Substitutions in a nanobody against a Bacillota protein

The target was a predicted metal-binding protein from Bacillota.

Target sequence: MKNIAILTCLKANDVCTGASCLDAFYNKKGFFTQYTNDDTKLVAFWTCNGCDEVLLNNQEGLLEKLERILSVKTDIVHVGICTEIIDEQTHKKVLCPKIQEIVDFLQKNNIKVVFGTHK

Starting nanobody, numbered sequentially along the chain: QVQLQESGGGLVQPGGSLRLSCAASGFTSNAGILSWVRQAPGEGREWVSSILTKLDSTYYADSVKGRFTIARDNVKNTLYLLMDSLKSDDTAVYYCAKKELPGPGSDFESYWGQGTQVTVSS

All structures and binding changes came from a computational model of the interface and were not measured.

Round 1 changed the binder's Thr53 to Leu in CDR2 and Gly105 to Tyr in CDR3. Their original contacts were unknown, since the starting nanobody could not be placed reliably on the target. Together, the substitutions increased predicted affinity, and this became the working design. Tyr105 rested against target Val72, while Leu53 made no consistent contact. The ring may have supplied a hydrophobic foothold, but neither substitution was tested alone.

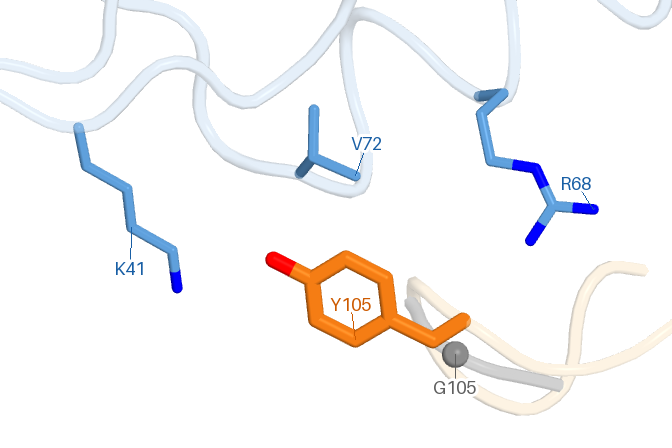
Gly105 to Tyr near target Lys41, Arg68 and Val72, with the old residue gray, the new one orange and the target's residues blue. In every panel, a dashed line is a polar contact in that particular model; the discussion ignores those that don't recur across predictions.

Round 2 changed Leu55 to Ala in CDR2, where the leucine had touched target Phe105 and Asn109. This probably left the binder holding much more tightly, and it was kept. Ala55 retained only the Phe105 contact. Binder Lys54 gained a backbone hydrogen bond to target Glu67, and binder Leu52 shifted from that glutamate to target Leu63. A smaller side chain may have let the loop settle, outweighing a lost salt bridge between binder Lys99 and target Glu60.

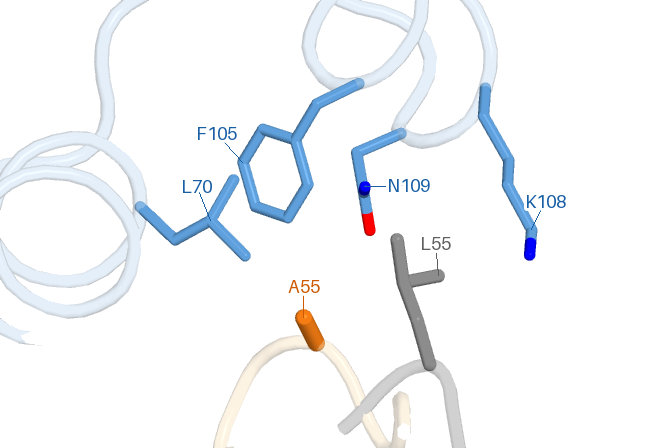
Leu55 to Ala, with target Leu70, Phe105, Lys108 and Asn109.

Round 3 changed Gly32 to Ala in CDR1, where the glycine backbone had hydrogen-bonded to target Glu67. It was likely a wash and was not kept. Binder residues 32 and 54 both lost their backbone bonds to Glu67. Gains elsewhere may have compensated, including a hydrogen bond from binder Ser57 to target Lys108 and the restored salt bridge to target Glu60.

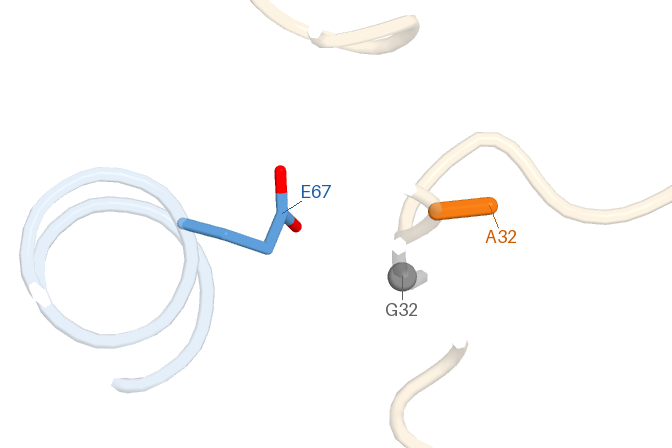
Gly32 to Ala, with target Glu67.

Round 4 changed Lys54 to Gln in CDR2. Besides making its backbone bond, the lysine had lain against target Glu67, Leu70 and Ser71. With glutamine, predicted binding improved, and the substitution joined the working design. Gln54 kept the backbone bond and added hydrogen bonds to Ser71 and to both the backbone and side chain of Glu67. An amide can donate and accept hydrogen bonds, which probably suited this site better than lysine's charge.

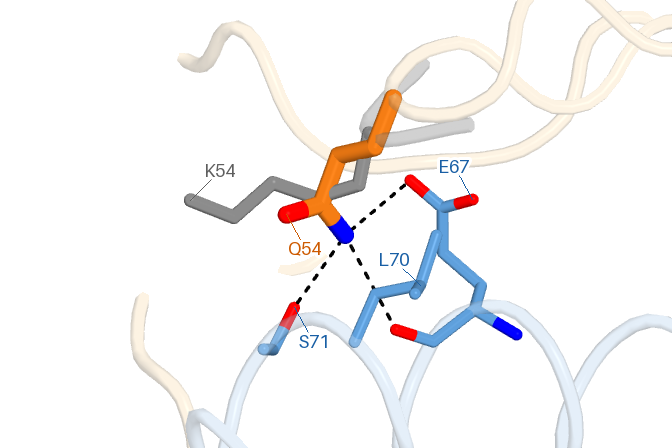
Lys54 to Gln, with target Glu67, Leu70 and Ser71.

Round 5 combined Leu52 to Phe in CDR2 with Tyr105 to Gln in CDR3. The leucine had sat against target Leu63, Leu66 and Phe105, and the tyrosine against target Val72. The pair greatly decreased predicted affinity and was dropped. Phe52 also reached target Glu67, binder Gln54 lost two hydrogen bonds to that residue, and Gln105 only grazed the target. Crowding, lost tyrosine packing or both could have been responsible.

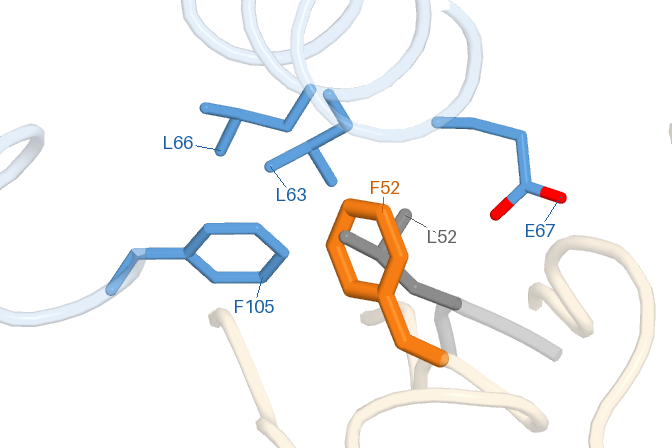
Leu52 to Phe, with target Leu63, Leu66, Glu67 and Phe105.

Round 6 changed Leu52 to Trp alone, at the same hydrophobic patch. This probably left the binder holding far less tightly, so leucine stayed. Trp52 gave up target Leu63, reached target Leu70 and hydrogen-bonded to target Glu67, while binder Gln54 lost three bonds to Glu67. The bulky ring apparently made its contacts at its neighbor's expense.

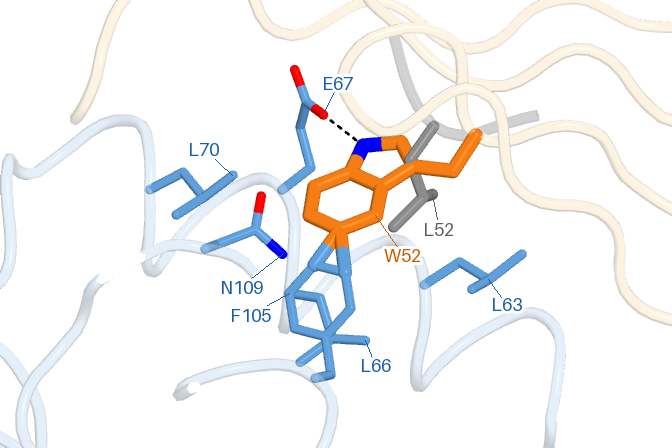
Leu52 to Trp, with target Leu63, Leu66, Glu67, Leu70, Phe105 and Asn109.

Round 7 changed Ala55 to Tyr, replacing the methyl group that touched target Phe105. It was likely a large setback and was discarded. Tyr55 lay against target Leu70 and Asn109 instead, and binder Gln54 again lost three bonds to target Glu67. As with the original leucine, bulk here seemed to keep the loop from seating.

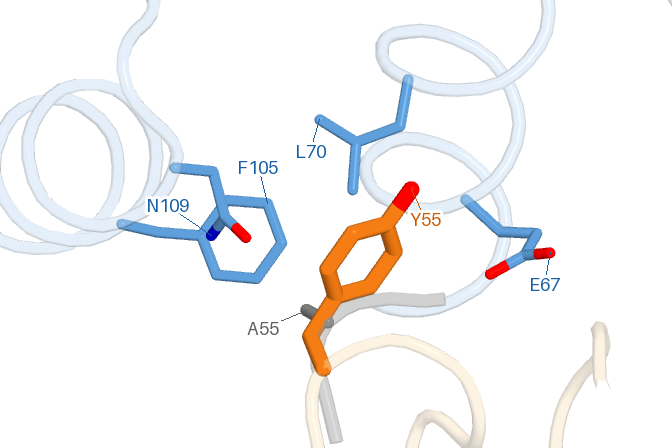
Ala55 to Tyr, with target Glu67, Leu70, Phe105 and Asn109.

Round 8 changed Ile33 to Arg in CDR1, where isoleucine had contacted target Leu63 and Glu64. With arginine, modelled binding weakened sharply, so isoleucine remained. Arg33 formed a salt bridge with Glu64 but left Leu63, and CDR2 lost packing against target Leu66 and two bonds to target Glu67. The new charge pair apparently could not repay those losses.

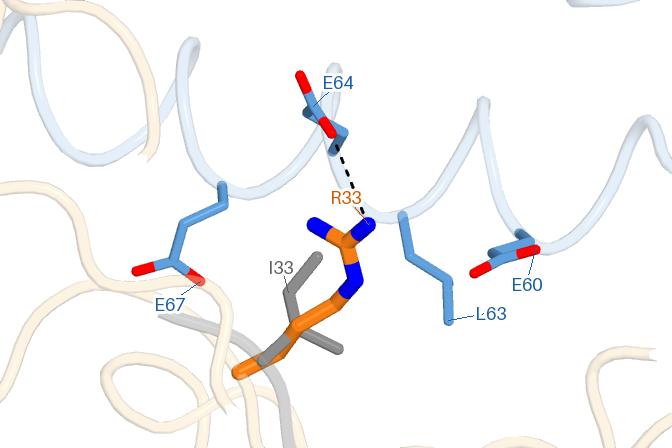
Ile33 to Arg, with target Glu60, Leu63, Glu64 and Glu67.

Round 9 changed Leu53 to His, at a position that only brushed target Glu67. The substitution decreased predicted affinity and was set aside. Histidine made equally little contact, although binder Gln54 lost its backbone bond to Glu67. The residue's own contacts did not explain the result, and an effect on loop shape was one possibility.

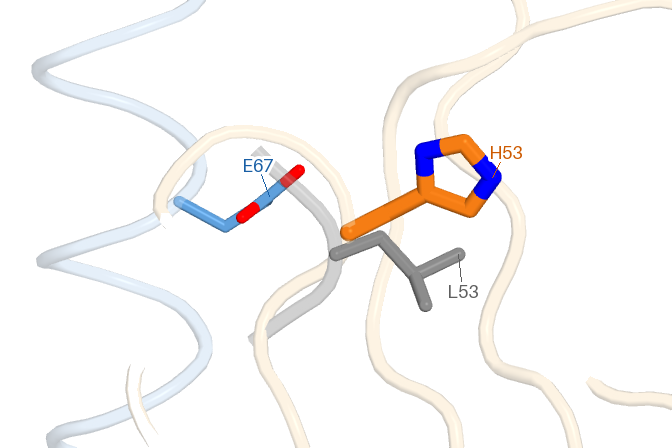
Leu53 to His, with target Glu67.

Round 10 paired Leu53 to Lys with Ala55 to Phe. The leucine had skimmed target Glu67, and the alanine had touched target Phe105. The pair probably left binding much weaker and was not kept. Lys53 found no stable partner, while Phe55 met target Leu70 and Asn109, and binder Gln54 lost two bonds to Glu67. The resemblance to Tyr55 suggested crowding, though the lysine may have contributed.

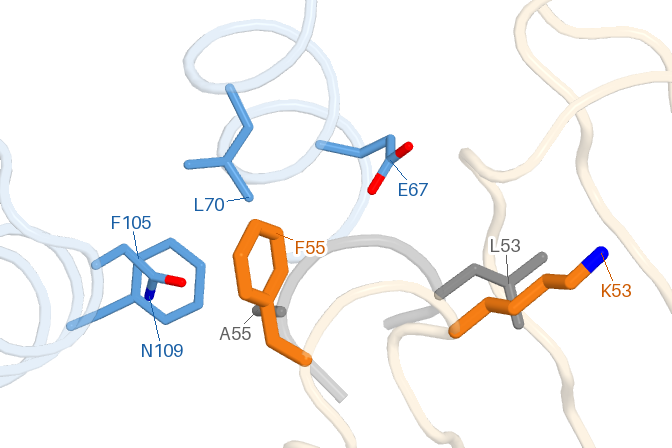
Ala55 to Phe and Leu53 to Lys, with target Glu67, Leu70, Phe105 and Asn109.

Round 11 changed Tyr59 to Asp in CDR2, where the tyrosine had leaned on target Leu63. This was likely a major setback, and tyrosine stayed. The nanobody adopted a different pose, with Asp59 scarcely reaching target Asn57 and Gln59. A short, charged side chain was presumably a poor replacement for a ring against leucine.

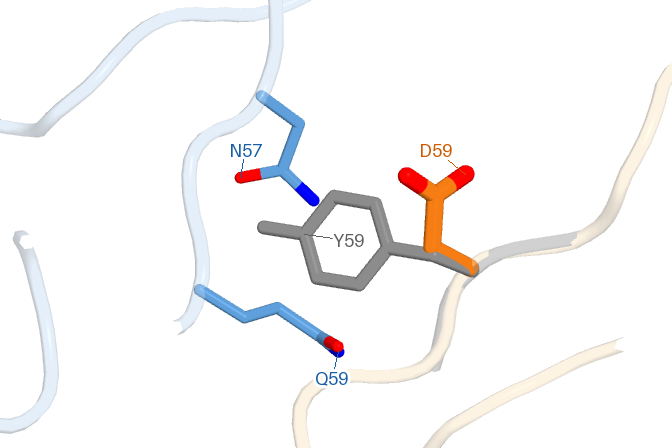
Tyr59 to Asp, with the old binder laid onto the new pose beside target Asn57 and Gln59.

Round 12 changed Phe108 to Gln in CDR3, where the ring had spanned target Glu64 and Glu67. With glutamine, computed binding weakened, and the substitution was dropped. Gln108 retained only Glu64, while CDR2 lost two bonds to Glu67 and the contact between binder Leu52 and target Leu63. The ring may have covered the glutamates' nonpolar stems and steadied the surrounding interface.

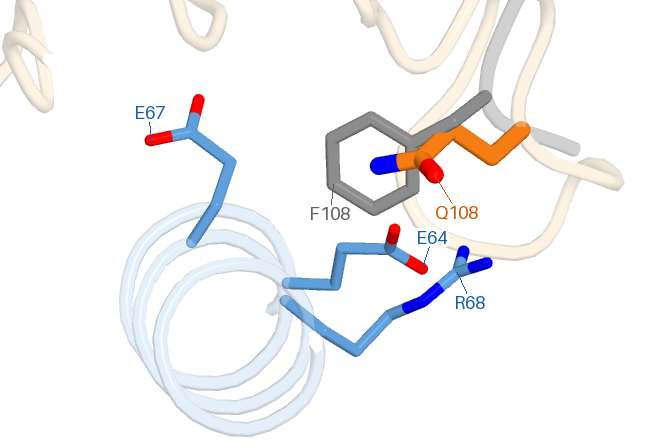
Phe108 to Gln, with target Glu64, Glu67 and Arg68.

Round 13 combined Gln54 to Tyr with Ser106 to Glu, the latter in CDR3. The glutamine had hydrogen-bonded to target Glu67 and Ser71, and the serine backbone to target Arg68. The pair lowered predicted affinity and was discarded. Both positions kept their backbone bonds, and binder Leu53 and Ala55 gained others to Glu67. However, the amide's bonds vanished, and binder Leu52 left target Leu66 and Phe105. Losing the amide was a plausible cause, though it was not isolated.

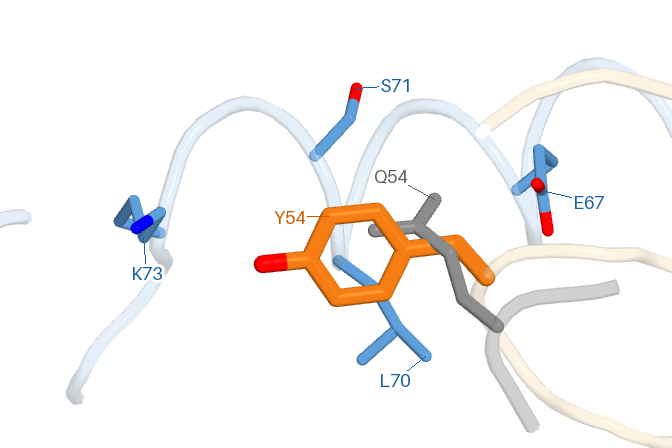
Gln54 to Tyr, with target Glu67, Leu70, Ser71 and Lys73.

Round 14 changed Tyr59 to Arg, at the contact with target Leu63. This probably left the binder holding less tightly, and it was not adopted. Arg59 still touched Leu63, and the binder's framework residue Trp47 joined it there, so the contacts did not account for the decline.

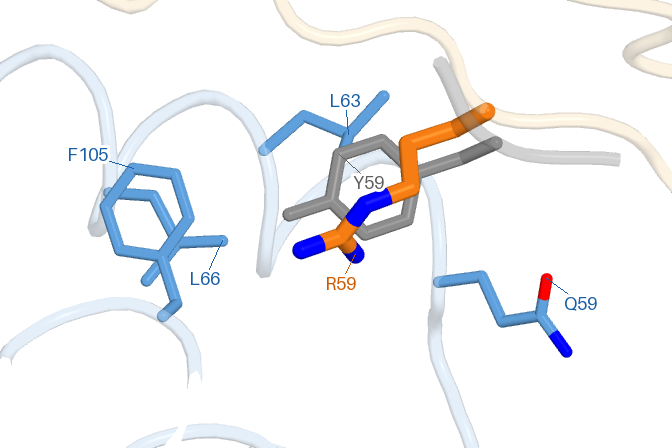
Tyr59 to Arg, with target Gln59, Leu63, Leu66 and Phe105.

Round 15 changed Tyr59 to His, again opposite target Leu63. It was likely a wash, and the working design stood. His59 preserved that contact, binder Trp47 also reached Leu63, and binder Gln54 added packing against target Ser71. A flat, largely neutral ring seemed to be enough here.

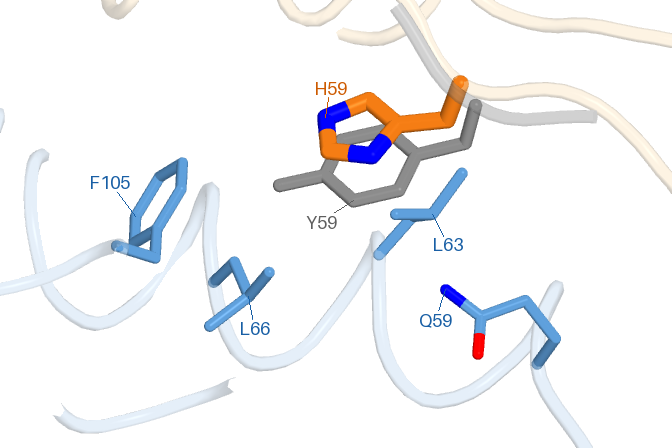
Tyr59 to His, with target Gln59, Leu63, Leu66 and Phe105.

Round 16 combined Ile33 to Asn with Tyr59 to Glu. Both original residues had touched target Leu63, and the isoleucine also target Glu64. With this pair, predicted binding weakened greatly, and neither was kept. Glu59 still met Leu63, but Asn33 hardly did, and binder Gln54 lost its backbone bond to target Glu67. More polar surroundings probably suited Leu63 poorly, although the two effects could not be separated.

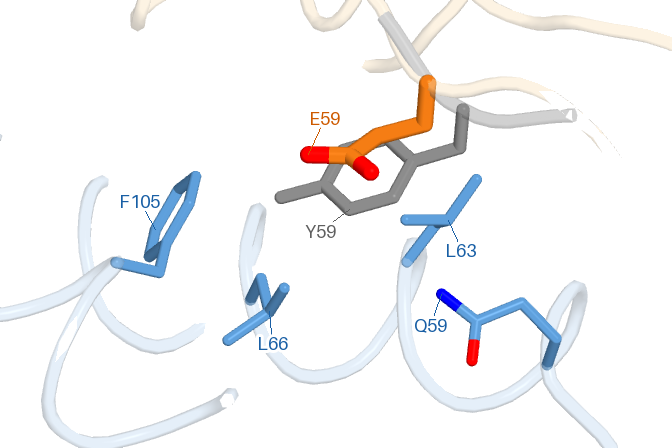
Tyr59 to Glu, with target Gln59, Leu63, Leu66 and Phe105.

The best design overall was the working design from round 4, carrying Thr53 to Leu, Lys54 to Gln, Leu55 to Ala and Gly105 to Tyr. It had a confidently modelled interface and was predicted to bind far better than the starting nanobody.

Final sequence: QVQLQESGGGLVQPGGSLRLSCAASGFTSNAGILSWVRQAPGEGREWVSSILLQADSTYYADSVKGRFTIARDNVKNTLYLLMDSLKSDDTAVYYCAKKELPGPYSDFESYWGQGTQVTVSS

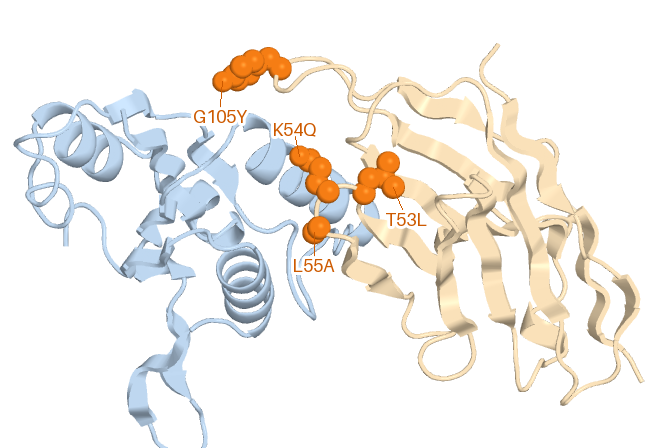
The whole final complex, with the target pale blue, the binder pale orange and the side chains that differ from the start as orange spheres.

Against this target, the predictions favored a close fit along the helical surface around its Glu67. On the binder, that meant a hydrogen-bonding amide at 54, flanked by a small residue at 55, leucine over histidine at 53 and a medium-sized hydrophobic side chain at 52. Target Leu63 was best served by nonpolar binder Ile33 and a ring at binder position 59. In CDR3, the favored design placed Phe108 across target Glu64 and Glu67, Tyr105 on target Val72 and backbone bonds on target Arg68, with Lys99 forming a salt bridge to target Glu64, although only the phenylalanine was tested alone. The predictions disfavored bulk at binder positions 52 and 55, arginine at 33 and charge at 59, and new contacts rarely made up for disturbing the hydrogen bonds between CDR2 and target Glu67.